Scientist: The target is a DUF2750 domain-containing protein from Betaproteobacteria: MEKSYSLNRQQFQAISALASHQRYRHFIGRVSDWEFVWGLRNEDGWVTASDNSGNLVSPFWPHPDYATACAGSEWAGNSPASIEIHHFLSRWLPGMEKDGMLAAVFPTPTMQGVIVSPRQLQRDIEEELSHLE

The starting nanobody, numbered sequentially along its chain, is: EVQLVESGGGLVQAGGSLRLSCAASGFTFSSSRMYWYRQAPGKQRVVVASISSSGVIWYSNSVKGRFTISRDNAKNTVYLQMNSLKPEDTAVYYCARLSSRDDYRRLHWGQGTQVTVSS

A model of the two together, with the target as the first chain:
């Protein structure tokens, strides 16, 4: 079973070049439609960064190719791994919210992702899912 | 089941040093990323240092150059050597471990150890 949509080089380049708020909206649409979220991980666990205020921040992507593009430099040695959307909504985001962790939605090698609370991300995905009924 | 026990806190004058220890059990320590957090009075708990299982280290800008994180996998222990302490380092220091479960993302915390830096 495929966990991700088809993504060619032209689409990859075009979407990667969007401004962060446009990539955020794209993320919401794609993860709602395809029902998988992607992160980076190795045997130690999932990639997690820290911001200047001392918050843990977890990055997420709508497709493994975008995650792979970010698996260089500080994140070298990590590979894309999927999270099923209902586990993301019911387990991941509530747990992150309880511990004060943030999400970085759709960073690229050159651009920051949108930094958002897990609660807000959960609301945005749930709203989008309601439109697909 | 996961247990993290911090020790080594205390009262110290500015410019002084302390070494914190965190004894860990209930998980595979050698494959886990470990964190030190601190919570100053009236403030949120914030991460100050981390160390991966392979020894990759991160420090917040507020402690970089003064604090050193290390681990001893044989003793299931993570350390924080704190040098050149300042009054603003006064906080409860917590050891933490991020869960590696695929369907769950939570931190496990110790009870904390108080560090007080007097001027």
């Amino acid at each position: 079973m495929e966990k991700s949509y088809s993504l060619n080089r032209q689409q990859f380049q075009a979407i990667s070049a969007l401004a962060s708020h446009q990539r955020y909206r794209h993320f919401i649409g794609r993860v709602s439609d395809w029902e998988f979220v992607w992160g980076l991980r190795n045997e130690d666990g999932w990639v997690t960064a820290s911001d200047n205020s001392g918050n843990l921040v977890s990055p997420f992507w709508p497709h493994p190719d975008y995650a792979t593009a970010c698996a260089g430099s500080e994140w070298a040695g990590n590979s894309p791994a999927s999270i099923e959307i209902h586990h993301f909504l019911s387990r991941w985001l509530p747990g992150m919210e309880k511990d004060g962790m943030l999400a970085a939605v759709f960073p690229t090698p050159t651009m920051q992702g949108v930094i958002v609370s897990p609660r807000q991300l959960q609301r945005d995905i749930e709203e989008e899912l309601s439109h697909l009924e | 089941e996961v247990q993290l026990v911090e020790s080594g806190g205390g009262l110290v004058q500015a410019g002084g040093s302390l070494r914190l220890s965190c004894a860990a059990s209930g998980f595979t320590f050698s494959s886990s990323r470990m964190y030190w957090y601190r919570q100053a009075p009236g403030k949120q708990r914030v991460v100050v240092a981390s160390i991966s299982s392979s020894g990759v280290i991160w420090y917040s800008n507020s402690v970089k150059g003064r604090f050193t994180i290390s681990r001893d996998n044989a003793k299931n222990t993570v350390y924080l050597q704190m040098n050149s302490l300042k009054p603003e380092d006064t906080a409860v220091y917590y050891c933490a471990r991020l869960s590696s479960r695929d369907d769950y993302r939570r931190l496990h915390w110790g009870q904390g150890t108080q560090v007080t830096v007097s001027s």

Colleague: All structures and outcomes here are computed predictions, not measurements, and real binding may differ.

Scientist: What does D102S/D103L/L107K do in the first round?

Colleague: Predicted binding is far weaker. In the parent, our best design so far, Asp102 forms a salt bridge with target Arg41, Asp103 grazes the target, and Leu107 rests against target Leu56 and Asp99. The variant has no reliable placement, so its contacts are unknown. A charged lysine may suit target Leu56 poorly, but any of the edits could be responsible.

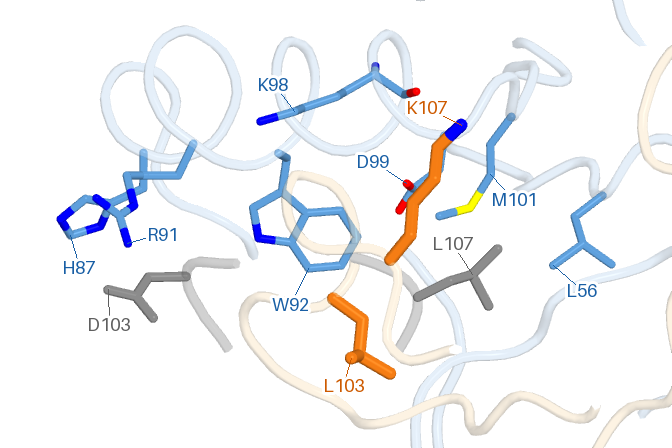
L107K and D103L are laid onto the parent's pose near target Leu56, Arg91 and Asp99, with old side chains gray, new ones orange and target residues blue. Dashes in these pictures mark polar contacts in a single prediction; the description keeps to bonds found in a majority of the models.

Scientist: How about S54R/S100N/R106N?

Colleague: It ranks worse than the parent. Binder Ser54 and Ser100 make little contact, whereas Arg106 lies against a target helix and pairs with its Asp99. The new contacts are uncertain, but a short, neutral asparagine cannot keep that salt bridge, which may contribute.

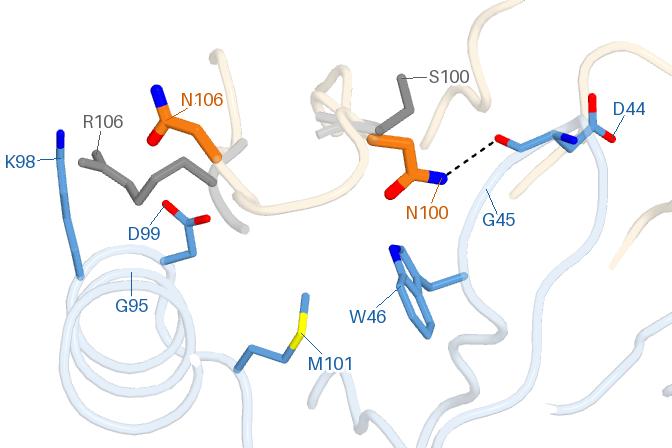
R106N and S100N are shown with target Trp46, Lys98 and Asp99.

Scientist: And S53R alone?

Colleague: That is predicted to diminish binding sharply. Ser53, in the binder's CDR2 loop, hydrogen-bonds to target Asp44. Arginine might seem a natural partner for an acidic loop, yet no dependable complex emerges. Perhaps it is too long for the space serine occupies.

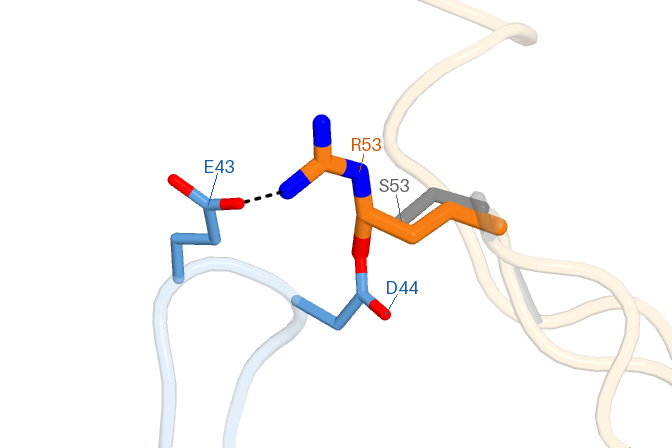
S53R appears beside target Glu43 and Asp44.

Scientist: What happens with W58D/Y104P?

Colleague: The pair underperforms badly in silico. In the parent, Trp58 lies against target Ser50, and Tyr104 against target Arg91. Both aromatic rings go, and what replaces their contacts is unresolved. This parent may depend on that packing, or its CDR3 loop may accommodate proline poorly there.

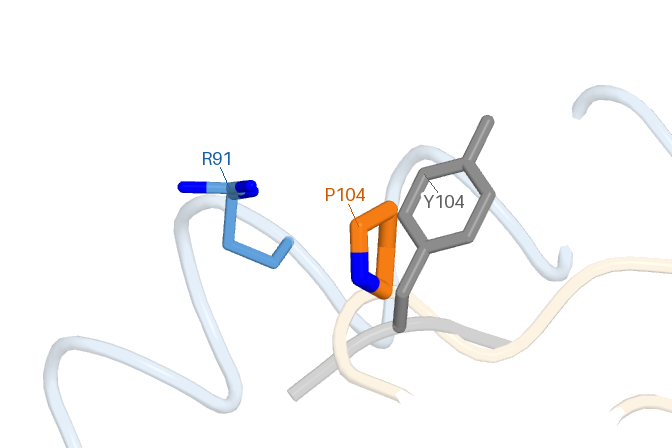
Y104P is drawn with target Arg91.

Scientist: What does W58D do by itself?

Colleague: The design is less likely to bind, by the model, and its position on the target is unclear. Aspartate offers much less surface than tryptophan to the target strand carrying Ser50, a plausible cost in this parent.

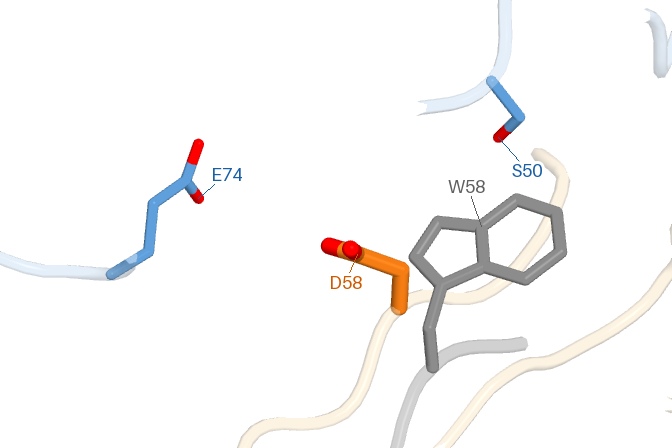
W58D is shown near target Ser50 and Glu74.

Scientist: How does D102G/Y104P fare?

Colleague: It ranks far worse. Glycine removes the charge that pairs with target Arg41, and proline removes the aromatic ring beside target Arg91. Glycine also loosens a backbone while proline restricts it, so this version of CDR3 may change shape, though there is no trustworthy structure to confirm that.

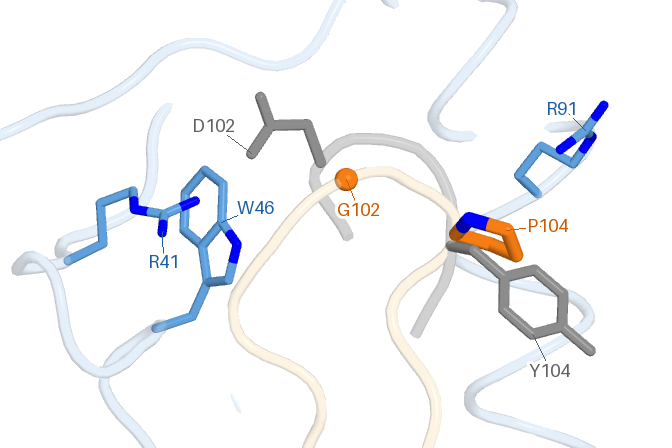
Y104P and D102G appear with target Arg41, Trp46 and Arg91.

Scientist: What about S100I/R101H/R105S?

Colleague: Predicted binding is much weaker, with no clear binding arrangement. Binder Ser100 only brushes the target, and Arg101 sits near the like-charged target Arg91. Binder Arg105, however, covers target Trp46, Trp92 and Met96. Serine may leave that hydrophobic patch bare, outweighing any relief of repulsion.

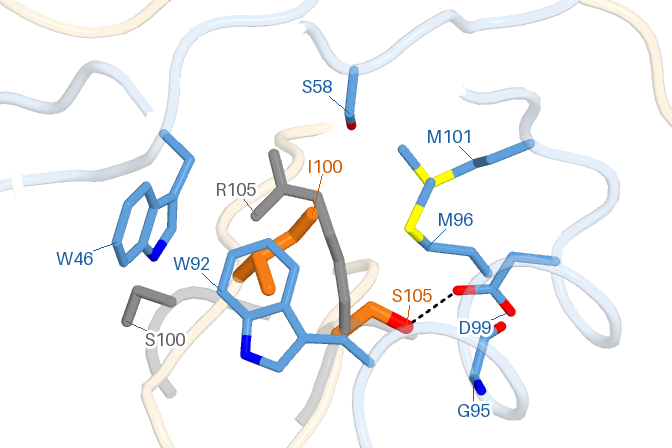
R105S and S100I are shown among target Trp46, Trp92 and Met96.

Scientist: And S31D, in CDR1?

Colleague: It underperforms the parent in silico. Binder Ser31 lightly touches target Glu43 and Asp44. The aspartate cannot be placed with confidence, but repulsion from those acids is one possible explanation.

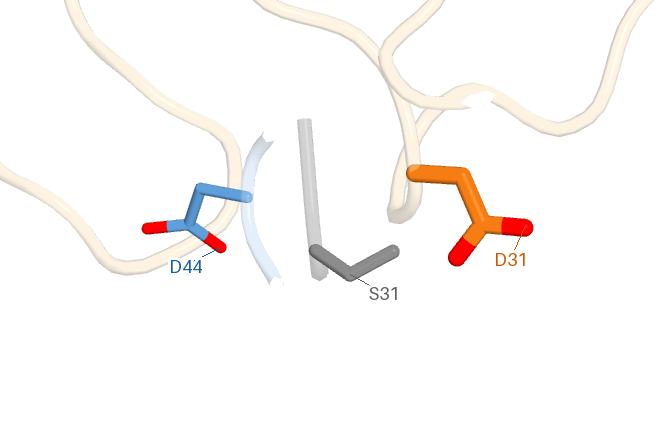
S31D is drawn beside target Asp44.

Scientist: What comes of S31N/D103G/Y104H?

Colleague: By the model, this variant is far less likely to bind. The parent's Ser31 and Asp103 make only glancing contacts, while its Tyr104 leans on target Arg91. A more flexible loop or a smaller ring could matter, but without a credible pose the cause stays open.

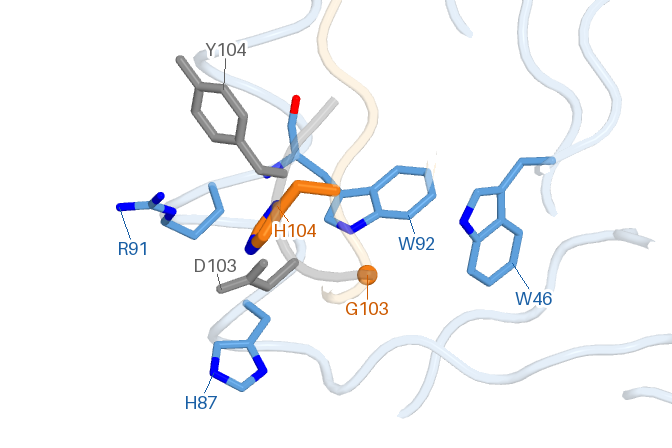
D103G and Y104H are overlaid on the parent's pose near target His87, Arg91 and Trp92.

Scientist: How does R105Y compare?

Colleague: It ranks worse. Tyrosine looks chemically reasonable for target Trp46, Trp92 and Met96, yet the prediction settles on no firm complex. Its broad, rigid ring may fit less well than arginine's bendable chain.

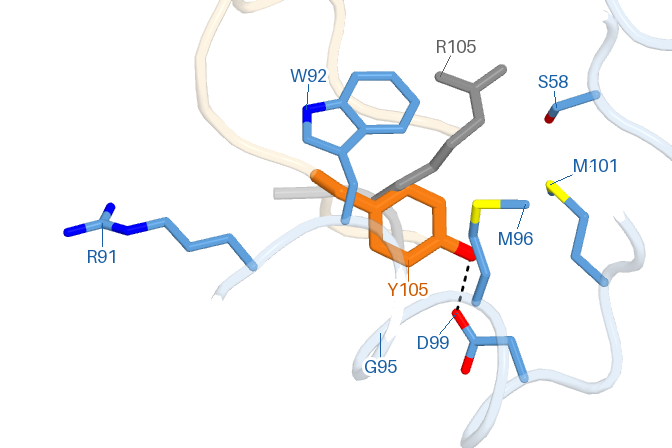
R105Y appears with target Trp92, Met96 and Met101.

Scientist: What does R33Q/R105P give?

Colleague: Predicted binding is far stronger, and this becomes the parent. Pro105 keeps contact with target Trp46 and Trp92, and trades target Met96 for Thr48 and Met101. Binder Arg33's hydrogen bond to the target Trp46 backbone goes, with Gln33 only skimming target Thr48.

Nearby, binder Ser100 now hydrogen-bonds to that backbone, and Arg101 gains a backbone hydrogen bond with target Arg41. Binder Ser53, Leu98 and Asp102 lose their respective links to target Asp44, Met101 and Arg41. Proline's compact ring often sits well against tryptophan and may also set the loop's shape, but neither edit is tested alone.

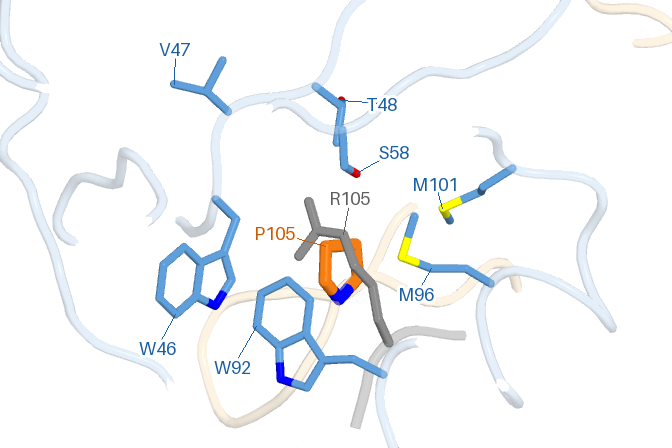
R105P is shown with target Trp46, Thr48, Trp92 and Met101.

Scientist: On that parent, what about D103T/P105F?

Colleague: It is predicted to diminish binding greatly. The parent's Asp103 now has a salt bridge to target Arg91 and a backbone hydrogen bond with target Trp46. Threonine lacks the charge, and phenylalanine may crowd the tryptophans where proline fits. Both are inferences, since the variant's placement is uncertain.

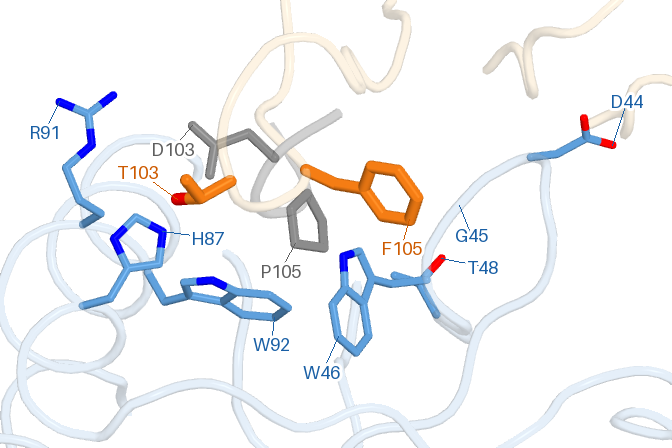
P105F and D103T are laid onto the parent's pose near target Trp46, Arg91 and Trp92.

Scientist: And S100D?

Colleague: That ranks much worse. Binder Ser100 nestles against target Trp46 and hydrogen-bonds to its backbone. No reliable pose shows the aspartate's contacts, but it cannot donate a hydrogen bond as a hydroxyl does, and target Glu43 and Asp44 may repel it.

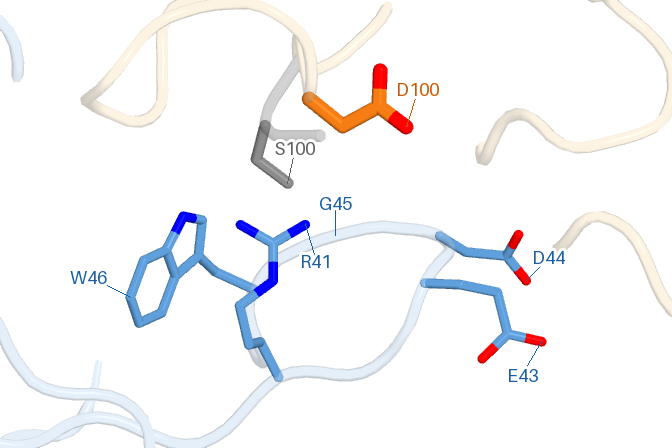
S100D is drawn with target Glu43, Asp44 and Trp46.

Scientist: What is the result of W58S/S100M/R101H?

Colleague: It underperforms by a wide margin in silico. Binder Ser58 hardly reaches target Ser50, where tryptophan packs. Met100 lies on target Asp44 instead of bonding to target Trp46, and His101 loses arginine's backbone bond with target Arg41 and salt bridge with target Asp44.

Binder Asp103 gains a backbone hydrogen bond with target Trp92, but Val47 loses one with target Gly54, and Leu107 leaves target Leu56. A looser hold on the target's acidic loop probably contributes, though the edits cannot be separated.

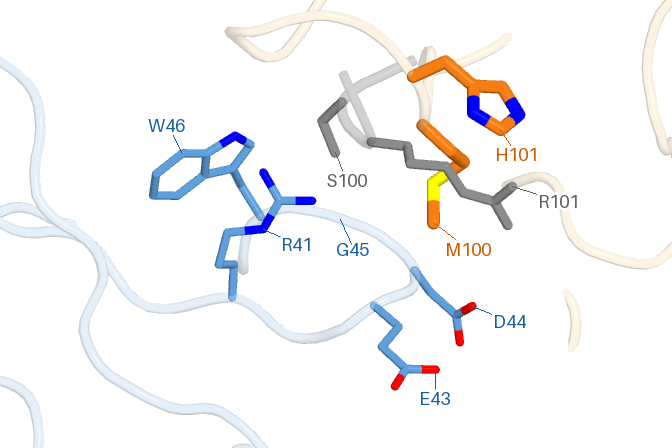
S100M and R101H appear beside target Arg41, Asp44 and Trp46.

Scientist: How does S99D do?

Colleague: It is predicted to boost binding, so it joins the parent. Neither serine nor aspartate at binder position 99 touches the target steadily. Binder Asp103 even loses its salt bridge to target Arg91, and Pro105 its packing against target Thr48. The contacts do not explain the gain.

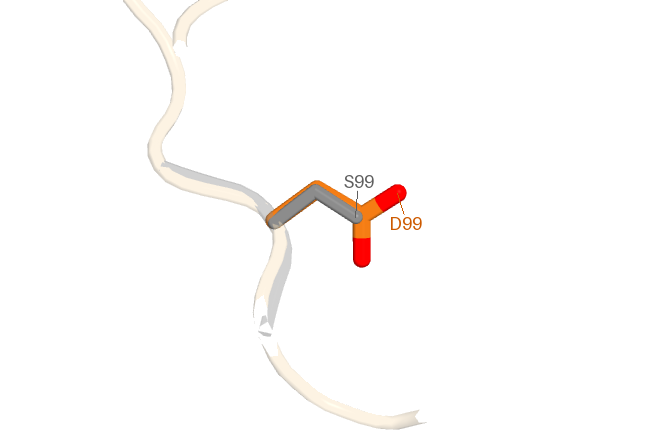
S99D is shown with no target residue close enough to draw.

Scientist: What happens with W58D/D102G/Y104P?

Colleague: It outperforms the parent in silico and is kept. Binder Asp58 hydrogen-bonds to target Ser50 in place of tryptophan's packing. Asp102 has no steady contact in this parent, whereas Gly102 makes a backbone hydrogen bond with target Trp46. Pro104 rests on target Trp92 alone, where tyrosine also touches target Arg91 and Gly95.

Binder Val47 and Leu98 gain packing against target Asn55 and Leu56, respectively, and the Ser100 side chain switches from the backbone of target Trp46 to that of Asp44. Target Gly54 loses binder Val46's packing and Val47's backbone bond.

All three edits feature in losing rounds on the starting design. The intervening edits may prepare CDR3 for them, or they may need one another.

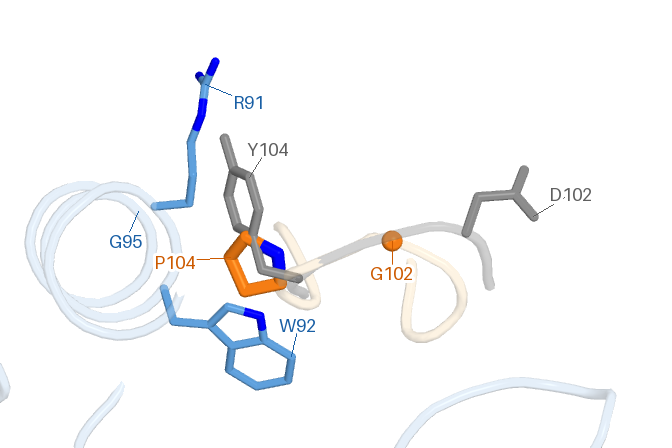
Y104P and D102G are drawn with target Arg91, Trp92 and Gly95.

Scientist: Which design is best overall?

Colleague: The one carrying R33Q/W58D/S99D/D102G/Y104P/R105P, which ranks far better than the start and has a confidently predicted interface: EVQLVESGGGLVQAGGSLRLSCAASGFTFSSSQMYWYRQAPGKQRVVVASISSSGVIDYSNSVKGRFTISRDNAKNTVYLQMNSLKPEDTAVYYCARLDSRGDPPRLHWGQGTQVTVSS

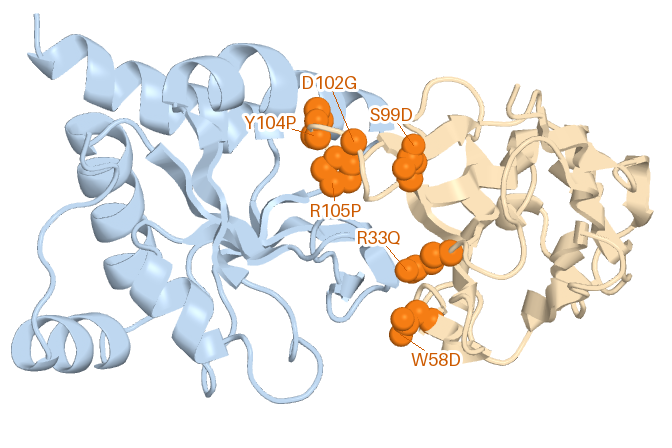
The whole complex shows the target in pale blue and the binder in pale orange, with side chains that differ from the start as orange spheres.

Scientist: So what does this target want from a binder?

Colleague: The predictions favor a CDR3 that sets compact rings against target Trp46 and Trp92, with Pro105 touching both and Pro104 the latter. Along the target's acidic loop, they favor a small hydrogen-bond donor at binder position 100, Arg101 pairing with target Asp44, and Gly102 bonding through the backbone. Binder Asp103 hydrogen-bonds to target His87 and Trp92.

Binder Tyr35, Leu98 and Leu107 give target Leu56 hydrophobic cover, while Arg106, Leu107 and Trp109 hold target Asp99 through a salt bridge and hydrogen bonds. Binder Val47 and Asp58 meet the strands around target Gly54 and Ser50, and the binder's own Asp99 is favored without steady contact.

The predictions disfavor acids at binder positions 31 and 100, arginine at 53 and, probably, aromatic rings generally at 105. Preferences at 58, 102 and 104 appear to depend on the rest of the binder, so those positions are best judged in combination.